Reshaping a minibinder around an exposed tryptophan

A tryptophan juts from a helix of the target, a response regulator from a Bacteroidota bacterium, with a phenylalanine one turn away and charged residues on either side. All structures and outcomes described here were computed, and none was measured.

Target sequence: MKHKLVLLVDDDADNNFVNAWILKKEFAEEVEAKQSAQEAIEYLRQRSNLRLELPSVIFLDIRMPIMDGFAFLDEFEKLSSHVKENCKIVMLSSSFDKSDYNRAMDNSHVVKYINKPLTPEALNDIK

Starting binder: QAEGLSEEELEEKLDAFIAELQEFLEENKGDKEARKEFREEYPPFYEAVKNYMRQERERRRRRRAQ

The binder laid two helices against the target's Trp21 and Phe17. Each trial made several replacements in the incumbent, the best design so far, and they were kept only if the variant outperformed it.

Trial 1 changed Glu11 to Leu, Leu14 to Asp and Ile18 to Met in the first helix. Glu11 had formed a salt bridge with target Lys25, while Leu14 and Ile18 lay against target Trp21. The modelled interface deteriorated sharply, leaving no reliable pose. Putting a charge beside the tryptophan ring was one plausible cause.

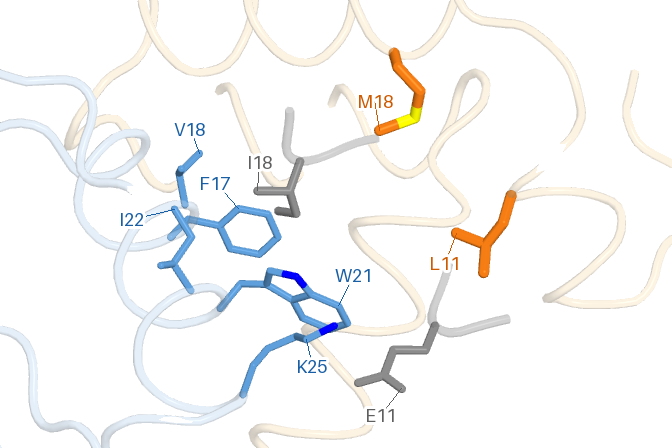
Ile18 to Met and Glu11 to Leu on the incumbent's pose near target Phe17, Trp21 and Lys25, with old side chains gray, new ones orange and target residues blue. Each close-up shows one of several predicted models, with close polar atoms joined by dashes; a bond that most other predictions lack is treated as absent in the text.

Trial 2 changed Leu21 to Phe and Met53 to His. The leucine had touched target Phe17 and Val18, and the methionine target Ala20, Trp21 and Lys24. Predicted binding held level. The larger Phe21 also reached target Asp14, but His53 lost Trp21, so gain and loss may have cancelled.

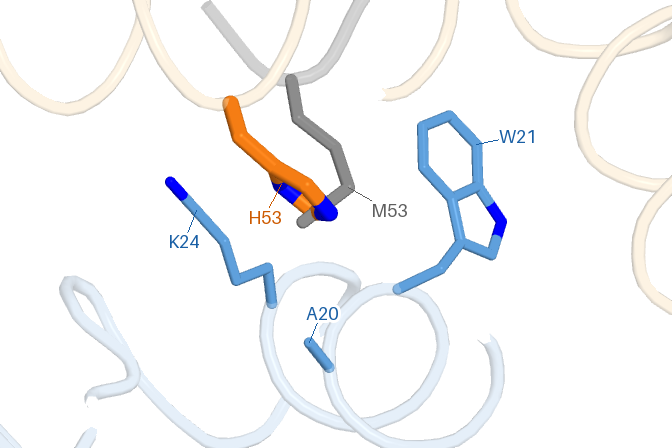
Met53 to His beside target Ala20, Trp21 and Lys24.

In trial 3, Glu11 to Arg removed the acid paired with target Lys25, and Glu26 to Leu altered a residue that grazed target Lys116. The variant matched the incumbent in silico. Arg11 settled against target Trp21, and Leu26 against target Lys116 and Pro117. The salt bridge from position 11 therefore seemed dispensable.

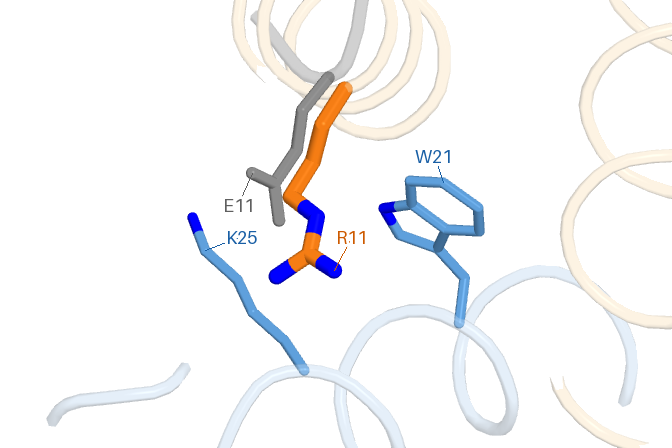
Glu11 to Arg near target Trp21 and Lys25.

Trial 4 combined Asp15 to Glu, Val49 to Ala and Arg57 to Gln. Asp15 had bonded to target Trp21 and Lys25, Val49 had touched both aromatic rings, and Arg57 had paired with target Glu30. The modelled interface was no better or worse. Glu15 and Ala49 preserved their predecessors' contacts, probably explaining the tolerance, although Gln57 gave up the salt bridge.

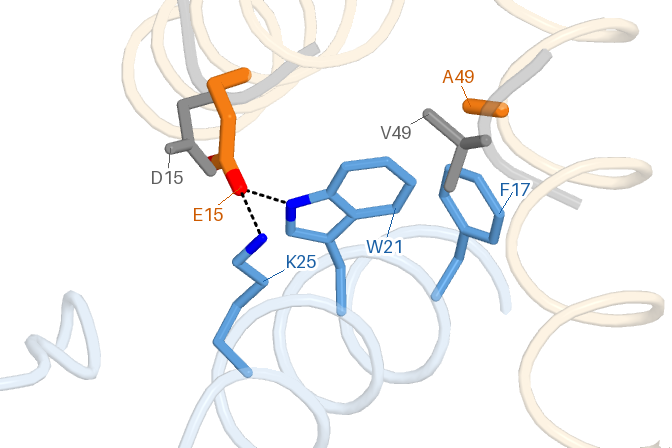
Asp15 to Glu and Val49 to Ala around target Phe17, Trp21 and Lys25.

Trial 5 tested Lys29 to Arg, in the loop brushing target Ser94, and Tyr46 to Arg, against target Phe17. Binding was predicted to stay about the same. Arg29 hydrogen-bonded to the Ser94 backbone, while Arg46 retained Phe17 and added a salt bridge to target Asp14. Exposed polar bonds compete with water, which may explain the lack of gain.

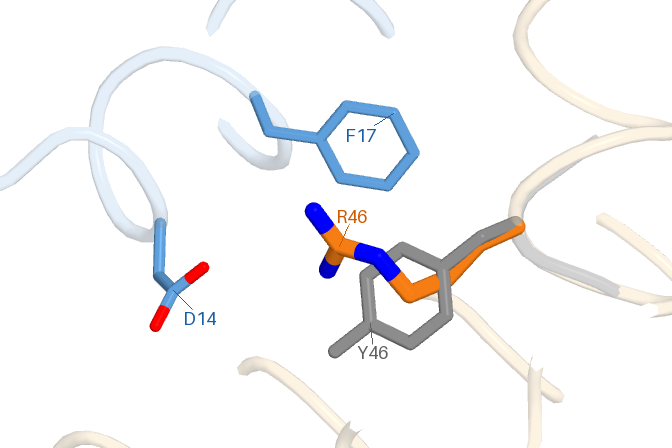
Tyr46 to Arg beside target Asp14 and Phe17.

Trial 6 changed Arg39 to Gln and Lys50 to Glu, whose old side chains had paired with target Asp14 and leaned on target Phe17, respectively. In silico, it was a draw. Gln39 hydrogen-bonded to Asp14, and Glu50 still touched Phe17, suggesting that neither positive charge was essential.

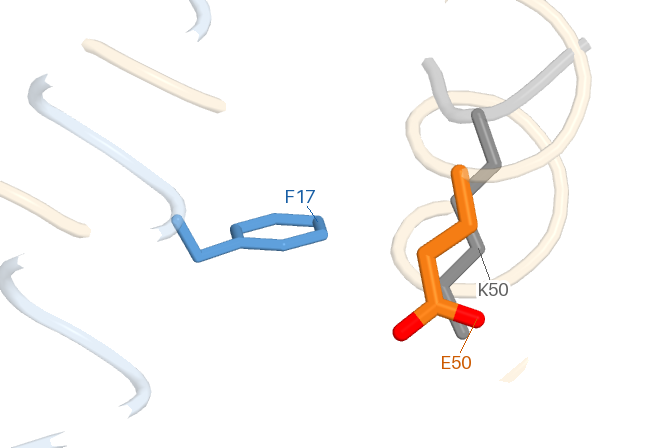
Lys50 to Glu next to target Phe17.

Trial 7 brought Glu11 to Ser, Leu14 to Val and Gln22 to Gly. The first two positions had faced target Lys25 and Trp21; Gln22 had touched target Val18 and Pro117 and hydrogen-bonded to the Leu118 backbone. The variant underperformed in silico and could not be placed reliably. All these side chains shrank, and glycine may also have loosened the helix.

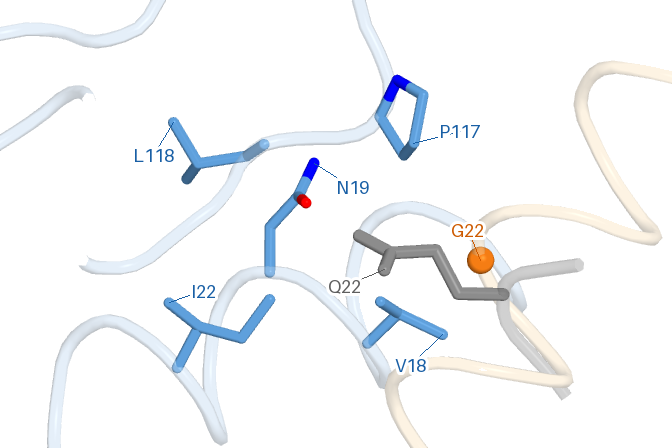
Gln22 to Gly near target Val18, Pro117 and Leu118.

Trial 8 paired Ile18 to Leu with Arg60 to Phe. Ile18 had nestled among target Phe17, Val18 and Trp21, and Arg60 had hydrogen-bonded to the target backbone at Lys24 and Glu29. The pair was predicted to diminish binding greatly, and the pose became uncertain. Phenylalanine cannot make those bonds, and leucine's different branching may have fitted poorly.

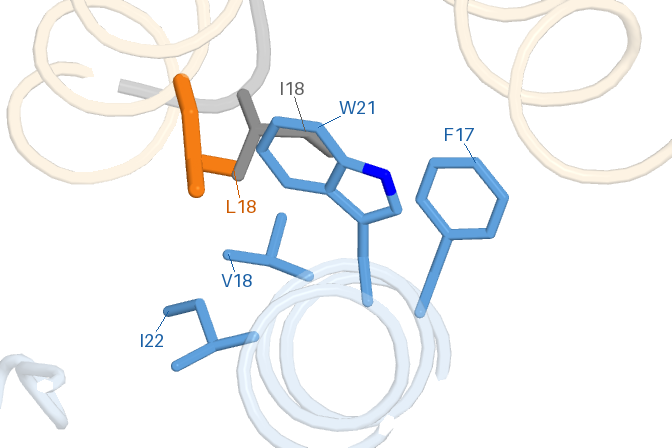
Ile18 to Leu among target Phe17, Val18, Trp21 and Ile22.

Trial 9 changed Glu11 to Asp, Arg39 to Val and Lys50 to Ile, at positions contacting target Lys25, Asp14 and Phe17, respectively. The modelled interface deteriorated severely, with no dependable pose. Unlike glutamine, valine cannot hydrogen-bond to Asp14, and both it and isoleucine branch close to the backbone, which may have strained the second helix.

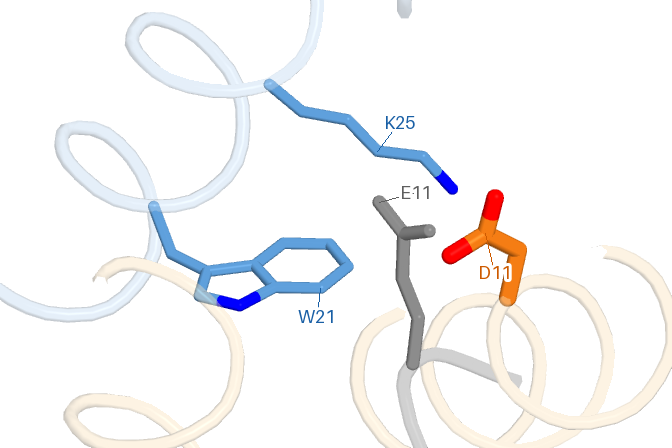
Glu11 to Asp near target Trp21 and Lys25.

Trial 10 changed Glu26 to Met, at the fringe near target Lys116, and Arg57 to Lys, where arginine had paired with target Glu30 but sat near the like charge of Lys24. The modelled interface improved, and both replacements were kept. Met26 rested on target Pro117, while Lys57 largely withdrew. Added nonpolar contact and eased repulsion might have helped, though Leu26 and Gln57 had made similar changes without benefit.

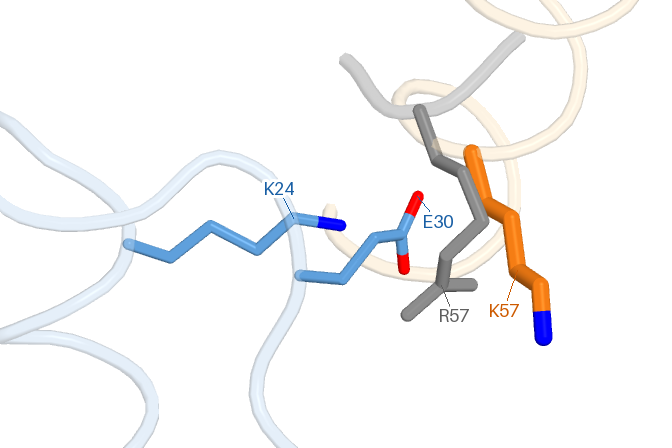
Arg57 to Lys near target Lys24 and Glu30.

Trial 11 combined Glu11 to Asp, opposite target Lys25, with Val49 to Asn and Arg60 to Ile. Val49 had touched target Phe17 and Trp21, and Arg60 now bonded to target Glu29 and Glu30. The variant underperformed badly in silico, yielding no trustworthy pose. A polar amide against the rings and a hydrophobe beside the acids were both plausible mismatches.

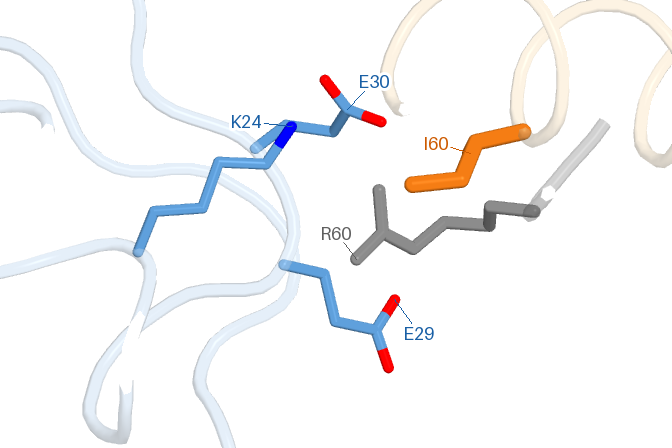
Arg60 to Ile on the incumbent's pose near target Lys24, Glu29 and Glu30.

In trial 12, Leu14 to Met and Tyr46 to Gln altered neighbours of target Trp21 and Phe17, respectively. Together they were predicted to diminish binding. Met14 kept its contact, but Gln46 did not, and binder Val49 and Lys50 lost their hold on Trp21 and Phe17. Position 46 may need the reach of tyrosine or arginine.

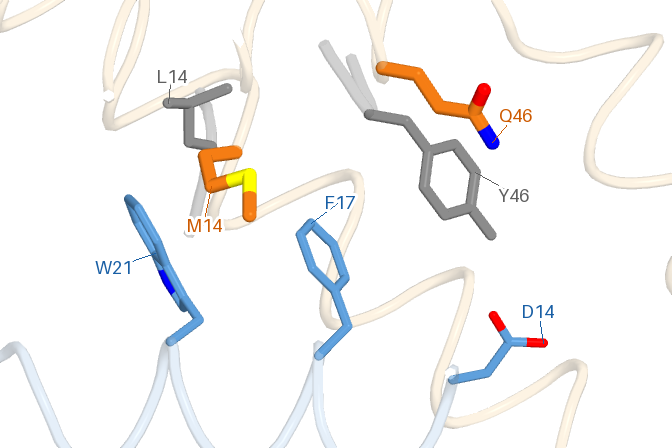
Leu14 to Met and Tyr46 to Gln around target Asp14, Phe17 and Trp21.

Trial 13 made Gln1 to Ser, Lys29 to Pro and Phe45 to Asn. Of these, only Lys29 had touched the target, faintly, at Ser94. The variant outperformed the incumbent in silico and succeeded it. No new residue made a lasting target contact, so contacts did not explain the gain; proline may have stiffened the loop.

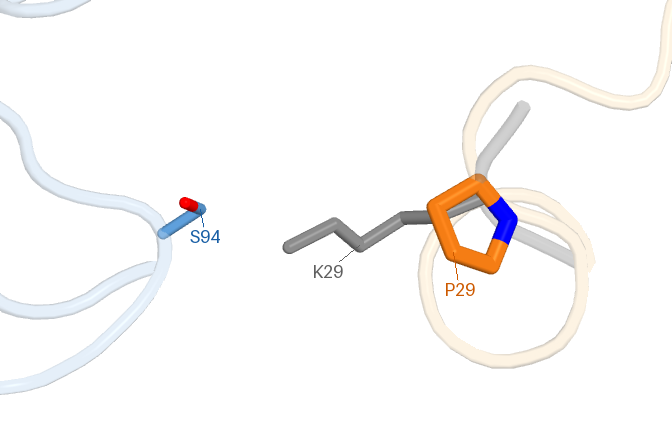
Lys29 to Pro near target Ser94.

Trial 14 changed Pro43 to Ala and Glu56 to Met, both lacking target contacts, and Met53 to Gln, against target Trp21 and Lys24. The set was predicted to boost binding and was carried forward. Gln53 kept both neighbours, and binder Arg60 no longer crowded the positive Lys24. Removing a proline may also have steadied the second helix.

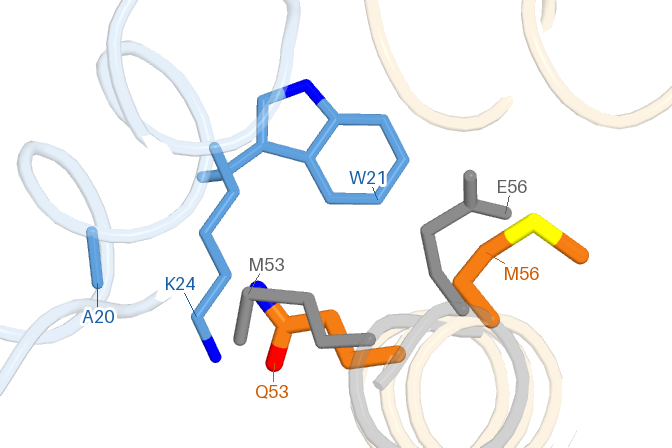
Met53 to Gln and Glu56 to Met near target Ala20, Trp21 and Lys24.

Trial 15 tested Leu25 to Met, Tyr52 to Met and Gln53 to His. Leu25 had touched target Asp14, and the others target Trp21. The modelled interface deteriorated steeply. Met25 additionally reached target Val18, but Met52 lost Trp21 and His53 lost target Lys24. Since histidine had been tolerated in trial 2, losing the tyrosine ring was a likelier culprit.

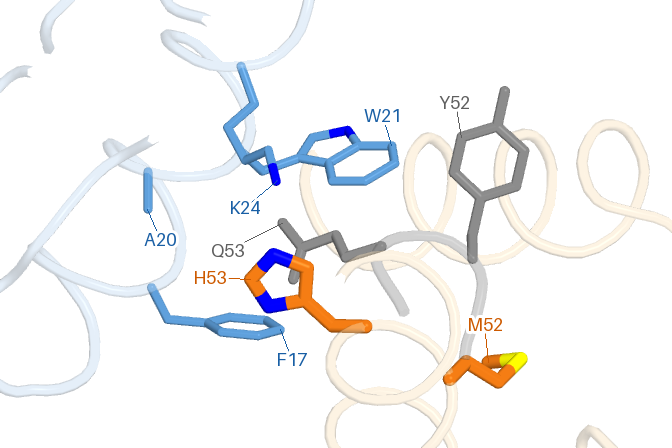
Gln53 to His and Tyr52 to Met around target Ala20, Trp21 and Lys24.

Trial 16 changed the binder's Phe17 to Leu, Leu21 to Ile and Gln53 to Ala. These had respectively skimmed the target's own Phe17, lain against its Phe17 and Val18, and touched its Trp21 and Lys24. Binding was predicted to diminish drastically, with the pose unresolved. Smaller or differently branched side chains may have left gaps around the rings.

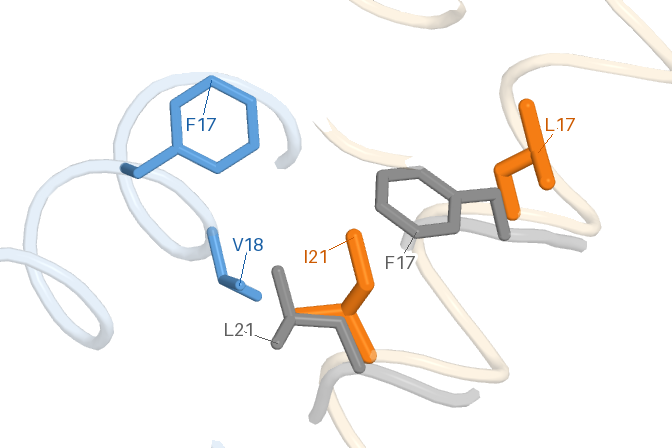
Binder Leu21 to Ile and Phe17 to Leu beside target Phe17 and Val18.

Trial 17 changed Lys50 to Pro, beside target Phe17, and Ala65 to Arg, which had no target partner. The modelled interface was essentially unchanged in quality. Pro50 still touched Phe17. Binder Tyr46 gained a hydrogen bond to target Asp14 while Arg60 lost one to target Glu29, perhaps an even trade.

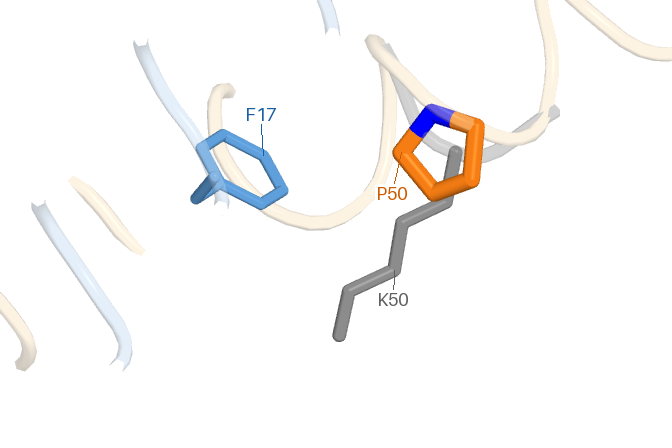
Lys50 to Pro against target Phe17.

The best design came from trial 14 and carried the replacements of trials 10, 13 and 14. It far outperformed the start in silico, with a confidently predicted interface.

Final binder: SAEGLSEEELEEKLDAFIAELQEFLMENPGDKEARKEFREEYAPNYEAVKNYQRQMKERRRRRRAQ

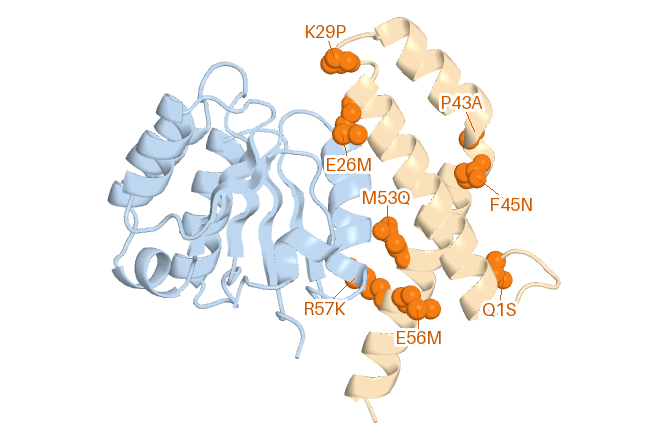
The final complex, with the target pale blue, the binder pale orange and side chains that differ from the start as orange spheres.

The predictions favor enclosing the target's Trp21 and Phe17 with the binder's nonpolar Leu14, Ile18, Leu21 and Val49 and aromatic Tyr46 and Tyr52, with Gln53 alongside. Around that core they favor an acid at binder position 15 for target Trp21 and Lys25, Gln22 for the target's Leu118 backbone, and Met26 against its Pro117. The target's acids suit arginines: binder Arg35 and Arg39 near Asp12 and Asp14, and Arg60 and Arg64 near Glu29 and Glu30.

Because replacements came in groups, individual effects remain inferred. Still, the predictions argue against disturbing Leu14, Ile18 or Tyr52, shortening position 11, making position 49 polar, or putting hydrophobes at 39 or 60. Extra polar bonds brought no evident gain; the favored designs kept the core and changed its margins and the supporting scaffold.